Mutational analysis of a nanobody designed against a DUF1858 domain-containing protein

The target was a DUF1858 domain-containing protein from Bacillota, with the sequence: MKITKDMTIFETIRSHPKAIEVFKSFDMACSGCMAVMDETIEQGARRHGTDLDNLLDELNALFEQEGTV

The starting nanobody (VHH), numbered sequentially along its chain, was: EVQLVESGGGLVQAGGSLRLSCAASGFISRINMVDWYRQAPGKQRVVVASIFSSGFIMYSNSVKGRFTISRDNAKNTVYLQMNSLKPEDTAVYYCAAYALLRIGGDGIDYWGQGTQVTVSS

Structure prediction before any mutation:
Amino acid sequence: MKITKDMTIFETIRSHPKAIEVFKSFDMACSGCMAVMDETIEQGARRHGTDLDNLLDELNALFEQEGTV
Amino acid sequence: EVQLVESGGGLVQAGGSLRLSCAASGFISRINMVDWYRQAPGKQRVVVASIFSSGFIMYSNSVKGRFTISRDNAKNTVYLQMNSLKPEDTAVYYCAAYALLRIGGDGIDYWGQGTQVTVSS
């Protein structure tokens, strides 16, 4: 399964709980930053000023490490 | 197995507040997230708030700023504080727990019985 910019943050974390740590590393999971369930990864990255391409690369690396073998 | 019991529903006037509780028991150490869903008459069940095992929290746009999800780990209980209630918040509220069996794959949803919230104008 490939994570794309159009997936919601909710769907991403639900399918891959460790995605929370990637979002944290990009400052998208702070206590004062209430993520909205309907936000896509792209929308969340824009709201937080995050590099979307790097974020997607890190998220997809989780699936490659977890989804093989 | 995981068992969930909701409580705290009732009838309240618009602008009022209610606090829902979801008490969890069983093999709860494997739960990745706990959600509150609601189902209004004639509508599909939709998620309104989630709290992850990490403490990360998400809300739907419809309840953001009015509802607060929280967790008491000592009691294995998740709460939904509902403030500034509106008639459109009228629904059966369900607690759900999600246990991921395989990363990037299948998981198991556990559901409570639901608790009715009715907001009168």

Nothing was measured experimentally, and all structures and effects on binding are computational predictions.

In trial 1, the CDR2 mutation M58Y ranked lower than the starting design. The methionine had rested against target F10, A35 and M37, whereas the tyrosine variant could not be placed reliably on the target. A rigid aromatic ring may fit poorly in a hydrophobic site that accommodates a flexible chain. The starting design remained the current lead.

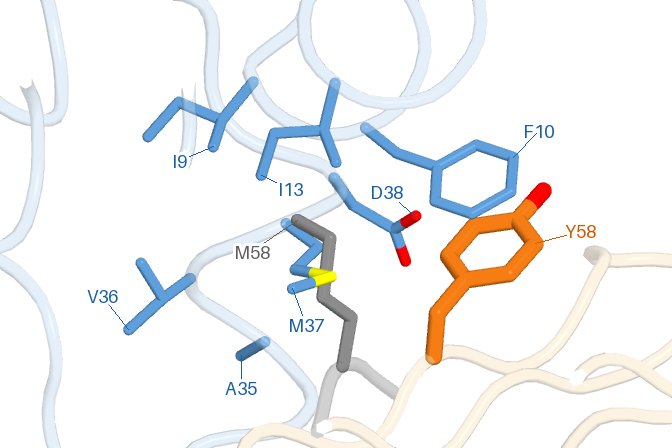
Binder mutation M58Y, with the old side chain in gray, the new one in orange and target residues, including F10, A35 and M37, in blue. Here and below, any dashes link polar atoms that lie close in one sampled model; a bond that most other predictions lack is treated as absent in the text.

Trial 2 changed the next residue, Y59L, and predicted affinity rose. Like tyrosine, leucine lay against target M34 and formed main-chain hydrogen bonds with target A35 and M37. Elsewhere, binder Y37 gained a hydrogen bond to target R14, and binder M58 lost contact with target A35. Since the backbone pairing was unchanged, a smaller aliphatic side chain may simply have suited the methionine on the target strand better. The variant became the current lead.

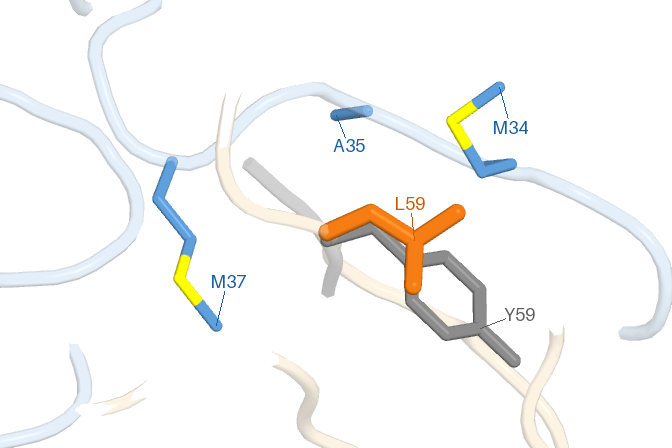
Binder mutation Y59L beside target M34, A35 and M37.

With G55Y+F56I, both in CDR2, trial 3 ranked far lower and was discarded. Binder G55 had grazed the target loop from S31 to C33, while F56 had covered target A29, C33, M34 and A35. The variant yielded no dependable model of the complex. Tyrosine may have crowded a position suited to glycine, or isoleucine may have failed to replace the broad phenyl ring, but the two effects were not separated.

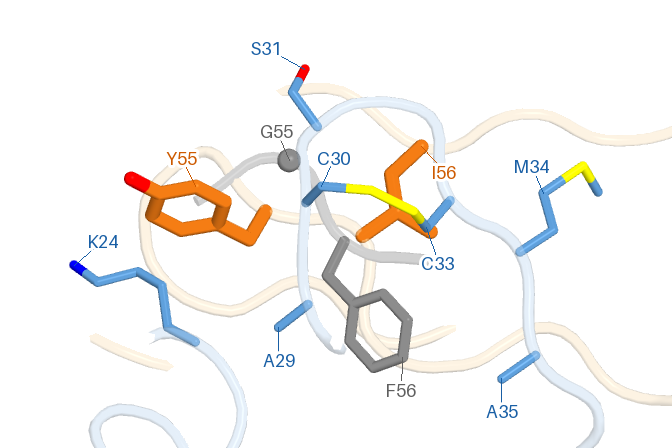
Binder mutations G55Y+F56I near target A29, S31, C33, M34 and A35.

The CDR1 mutation R30G, in trial 4, left the ranking essentially unchanged. Neither residue engaged the target consistently, which fits an indifference to the loss of the charged side chain. Binder K64 picked up a contact with target M34, and binder L100 lost one with target P17. The current lead was retained.

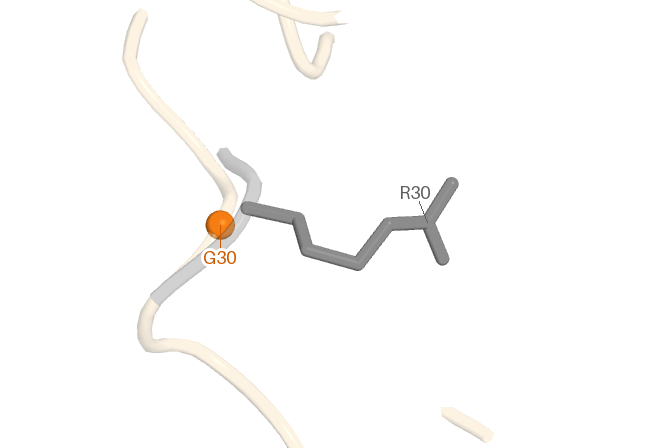
Binder mutation R30G, with no target residue near enough to be drawn.

Trial 5 tested M58V, which ranked about level with the current lead. Methionine had contacted target I9, F10 and M37, and valine met F10, V36 and M37, while binder S50 and F56 gained contacts with target F10 and I13, respectively. The site thus appeared to accept a smaller aliphatic residue more readily than tyrosine. The mutation was not carried forward.

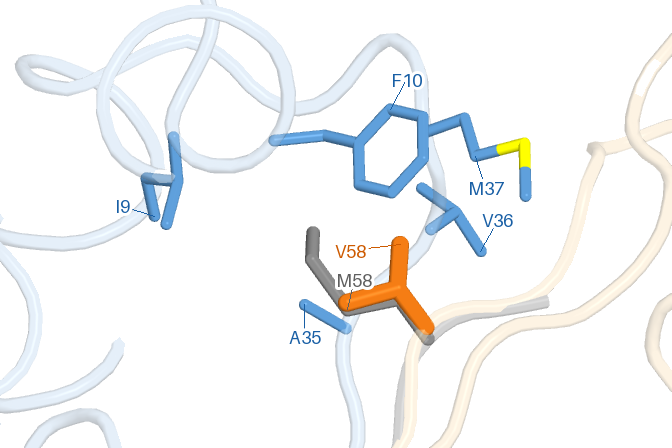
Binder mutation M58V among target I9, F10, A35, V36 and M37.

Trial 6 combined M33S+D35N+I57L+A99R across all three CDRs, and the variant ranked higher. In CDR1, M33 had leaned on target R14 and D35 had formed a salt bridge with it; S33 and N35 only brushed that arginine, and its hydrogen bond from binder Y37 disappeared. In CDR2, L57 kept the contact with target M34 and the backbone bond to A35, adding a contact with G32 but losing the bond to C33. Position 99 in CDR3 had no stable partner before or after.

The binder's aromatic residues also changed partners, with F52 gaining target F10 and R14 in place of I20, and F56 gaining target I13 in place of C33. Better packing against the target helix may have outweighed the lost salt bridge, although no single mutation could be credited. All four passed into the current lead.

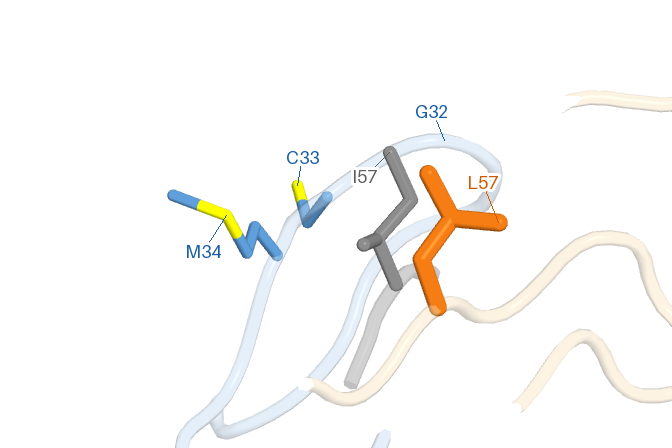
Binder mutation I57L beside target G32, C33 and M34.

In trial 7, V34M in CDR1 made no appreciable difference to predicted affinity. Neither hydrophobic side chain held a lasting contact with the target, and the mutation was not kept.

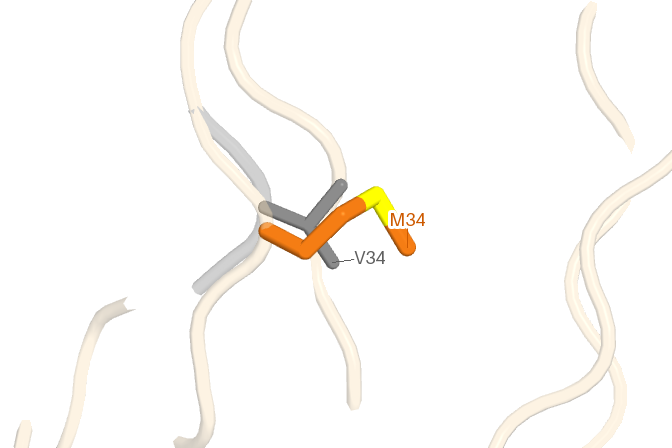
Binder mutation V34M, with no target residue within drawing range.

Predicted affinity fell sharply in trial 8, which introduced F52N+M58H+L59V+G105L. Binder F52 had lain against target F10, I13 and R14, M58 against target I9, F10, A35 and M37, and L59 against target M34, whereas G105 in CDR3 had only skimmed target S15. No trustworthy binding mode emerged for the variant, and it was rejected. Placing two polar side chains on the hydrophobic surface around target F10 was a plausible cause, though the other mutations may have contributed.

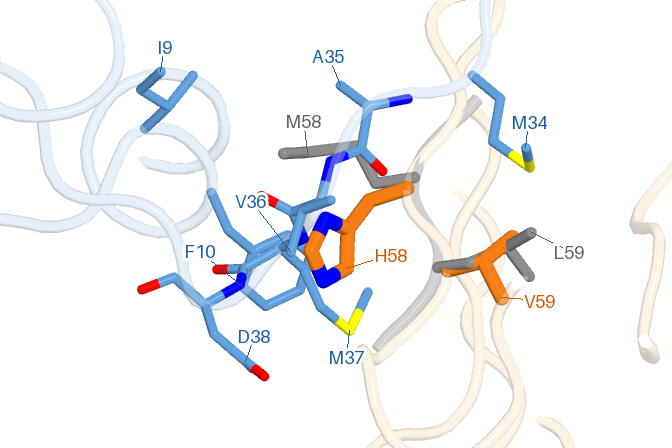
Binder mutations M58H+L59V, superimposed on the earlier design's pose, near target I9, F10, M34, A35 and M37.

Trial 9 paired the reversion at position 59 with a CDR3 mutation, L59Y+Y98L, and ranked lower. Position 59 kept the same partners. Binder L98 still touched target R14 but, lacking a hydroxyl, could not reproduce the hydrogen bond from Y98 to that residue's backbone. Binder F52 also lost target R14, and L100 lost target H16 and V69. Trial 2 suggested that the reversion carried some of the cost, leaving the share of Y98L uncertain. Neither mutation was adopted.

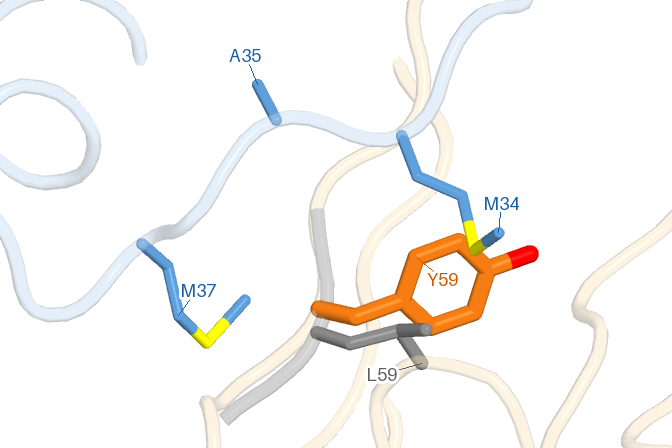
Binder mutation L59Y beside target M34, A35 and M37.

At the same two positions, L59K+Y98S lowered predicted affinity in trial 10. Binder K59 preserved the backbone bonds and the contact with target M34, presumably through its aliphatic stem, but S98 no longer held target R14. Binder L100 lost target S15 and H16, F52 exchanged target R14 for I20, and F56 regained target C33. A looser CDR3 or a charge beside the target methionine could each explain the result. The current lead stood.

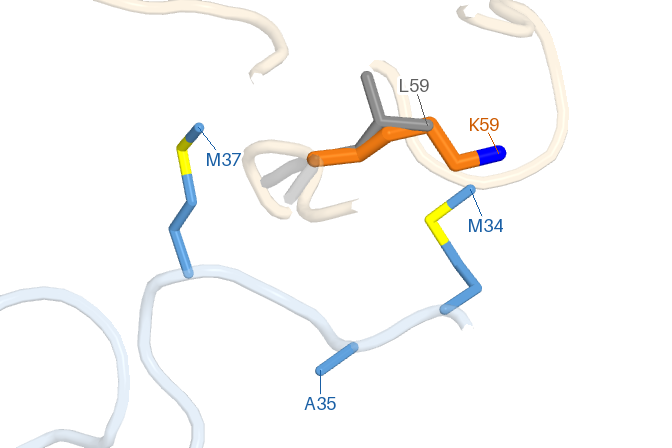
Binder mutation L59K beside target M34, A35 and M37.

Trial 11, R30G+L101I, ranked far higher and became the current lead. Position 30 still had no regular target partner, and I101 in CDR3 made the same main-chain hydrogen bond to target V69 as leucine had. The changes lay elsewhere: binder N32 gained a hydrogen bond to the backbone of target I13, F52 traded target R14 for I20, and F56 reached target C33. The neutral result for R30G in trial 4 pointed toward L101I, whose β-branched side chain might favor an extended backbone. That comparison involved an earlier design, however, and the contacts at the mutated sites did not explain so large a gain.

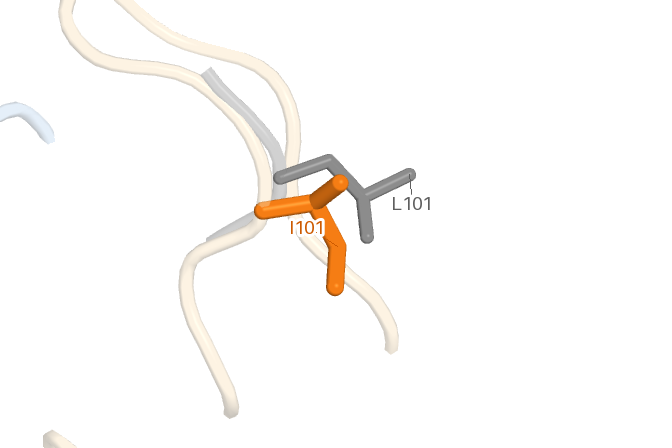
Binder mutation L101I, with no target residue close enough to be shown.

In trial 12, S33D+L59Y+I101L+D109L produced a large fall in predicted affinity. Binder D33 formed a salt bridge with target R14, which also gained contacts from binder N35 and F52 and a marginal one from L109 in CDR3. However, Y59 lost the packing against target M34, and binder N32, F52 and S54 lost their links to target I13, I20 and S31, respectively. Position 101 kept its backbone bond. Added interactions with the arginine evidently did not compensate in a set that reversed two previously accepted mutations, and the variant was dropped.

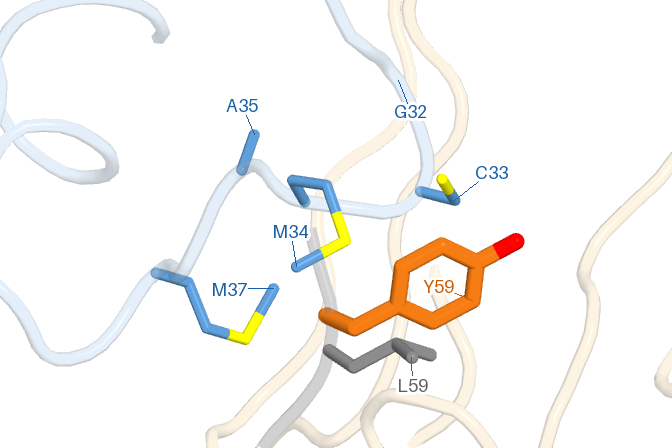
Binder mutation L59Y near target G32, C33, M34, A35 and M37.

The CDR2 pair S50K+S54G ranked far lower in trial 13. Binder K50 pressed against target F10 and M37, which serine had scarcely reached, while framework residue V47 lost its contact with target F10. Binder G54 gave up both the contact with target I20 and the backbone hydrogen bond to target S31. A charge on a hydrophobic patch and a more flexible loop were both possible liabilities, and neither mutation was retained.

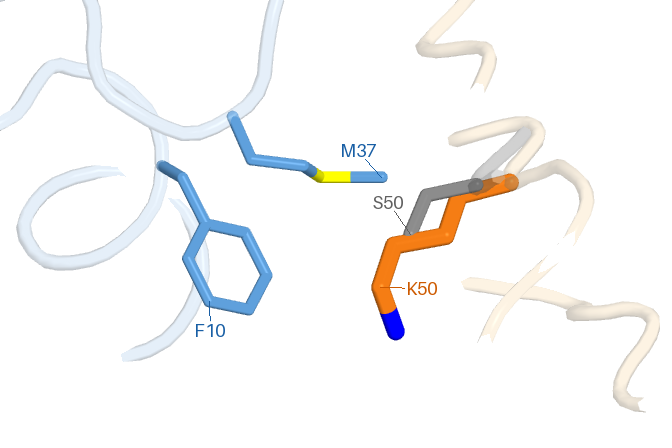
Binder mutation S50K beside target F10 and M37.

Trial 14 introduced N32L+L59M, and predicted affinity stayed about the same. In CDR1, L32 replaced the hydrogen bond to target I13 with a nonpolar contact to target P17, while M59 reproduced the contacts of leucine. Unless the two effects cancelled, that hydrogen bond was replaceable and position 59 tolerated another flexible hydrophobic residue. The current lead was unchanged.

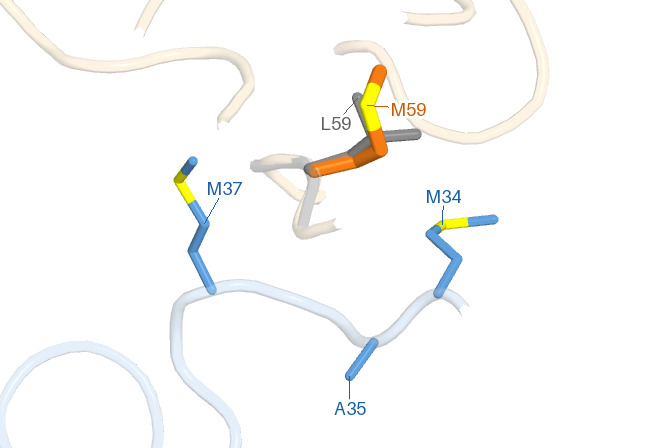
Binder mutation L59M beside target M34, A35 and M37.

With L57T+L59Y, in trial 15, the ranking dropped steeply. Binder L57 had rested on target G32 and M34 and paired with the backbone of target C33 and A35, but threonine sustained none of this. Y59 kept only its bond to target M37, and binder S54 and G55 lost their bonds to target S31 and G32. New contacts from binder S60 and N61 to target M37 and D38 suggested that the paired segment held at one end while peeling away at the other. The variant was set aside.

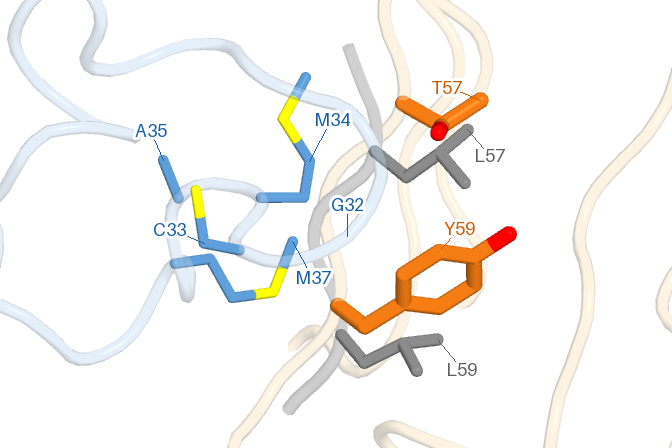
Binder mutations L57T+L59Y along target G32, C33, M34, A35 and M37.

Trial 16, L57T+I103P, also ranked far below the current lead. Binder T57 made only glancing contact with target M34, and the backbone bonds at binder positions 54, 55 and 57 were again lost, implicating the mutation shared with trial 15. In CDR3, I103 had contacted target H16 and Q65 and formed a main-chain bond with G67; proline, which has no amide hydrogen and restricts the backbone, merely brushed target S15 and E66. With both loops disturbed, the loss could not be apportioned, and neither mutation was kept.

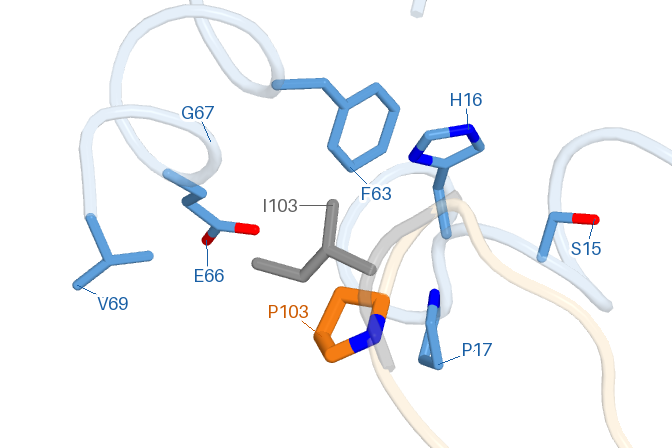
Binder mutation I103P near target S15, H16, E66 and G67.

In trial 17, S50M+G104L greatly reduced predicted affinity and was rejected. Binder M50 settled against target F10 and M37, but F52 lost target F10 and M58 lost target A35. As with lysine, a longer residue at position 50 seemed to displace its neighbors. In CDR3, L104 touched target E66 but lacked the main-chain bond that glycine had made to target S15, perhaps because that bond required a conformation more accessible to glycine. Either mutation could have dominated.

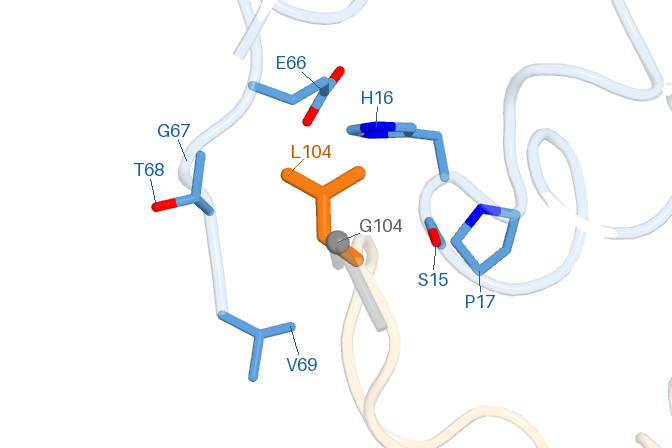
Binder mutation G104L, with the old binder superimposed on the new pose, near target S15, H16, E66 and G67.

Trial 18 carried N32S+S54T+L59F+G105K and ranked lower. Binder S32 lost the hydrogen bond to target I13, T54 disengaged from target I20 and S31, and F59 retained only the backbone bond to target M37. Position 105 remained peripheral. Binder F52 and M58 gained contacts with target R14 and I13, respectively, but G55 lost its bond to target G32. The pattern was consistent with weaker pairing along CDR2, without identifying one responsible mutation, and the current lead was kept.

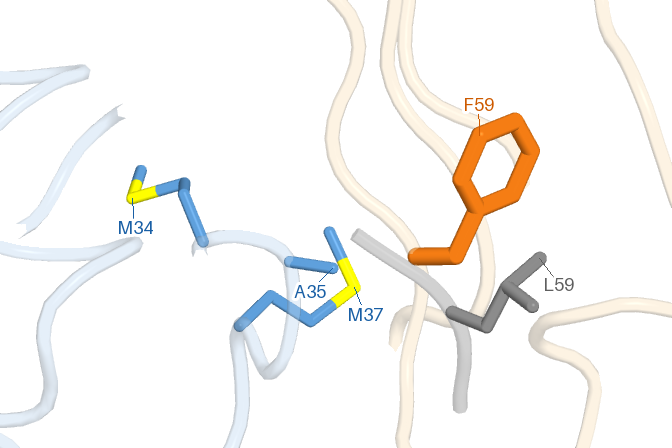
Binder mutation L59F beside target M34, A35 and M37.

Trial 19 tested L59Y alone, and predicted affinity fell steeply. Tyrosine kept both backbone bonds but no longer lay against target M34. Binder N32, F52 and S54 lost their interactions with target I13, I20 and S31, and a new salt bridge between binder D109 and target R14 did not make up the difference. Together with trial 2, this isolated a preference for leucine over tyrosine, possibly because the larger ring altered how CDR2 was seated. The reversion was not adopted.

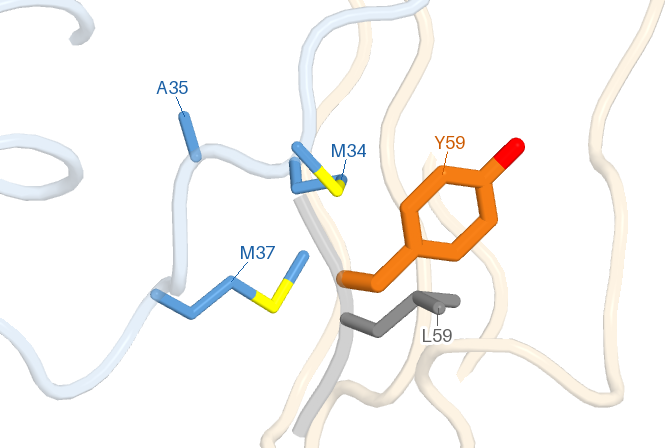
Binder mutation L59Y with target M34, A35 and M37.

The best design overall was that of trial 11, which carried R30G+M33S+D35N+I57L+Y59L+A99R+L101I, ranked far higher than the starting nanobody and had a confidently predicted interface. Its sequence was: EVQLVESGGGLVQAGGSLRLSCAASGFISGINSVNWYRQAPGKQRVVVASIFSSGFLMLSNSVKGRFTISRDNAKNTVYLQMNSLKPEDTAVYYCAAYRLIRIGGDGIDYWGQGTQVTVSS

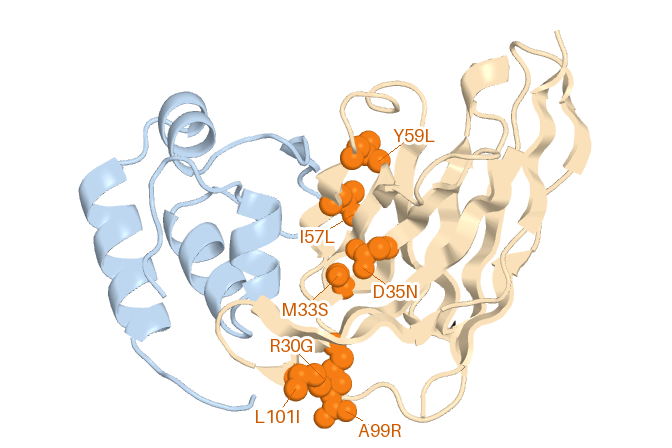
The whole final complex, with the target in pale blue, the binder in pale orange and the side chains that differ from the start as orange spheres.

Taken together, the predictions favored a binder whose CDR2 paired through its backbone with the target from S31 to M37 and covered that segment with hydrophobic side chains. Leucines at binder positions 57 and 59 both met target M34, with methionine apparently tolerated at 59. Position 58 accepted methionine or valine against target F10 and M37, next to binder V47, and the rings of binder F52 and F56 covered the nonpolar surface around target I13 and I20. Small residues were retained at binder positions 50, 54 and 55. CDR3 supplied a second attachment, with Y98 hydrogen-bonded to the backbone of target R14, L100 against target S15, H16 and V69, and the main chain of I101, I103 and G104 bonded to target V69, G67 and S15.

The predictions most clearly disfavored tyrosine at binder positions 58 and 59. On the weaker evidence of combined mutations, they also argued against threonine at 57, long side chains at 50, and replacement of F52, S54, G55, F56, Y98, I103 or G104. A salt bridge to target R14 was neither required for a high rank nor sufficient for one, and the predictions favored keeping the backbone pairing and the hydrophobic packing around it intact.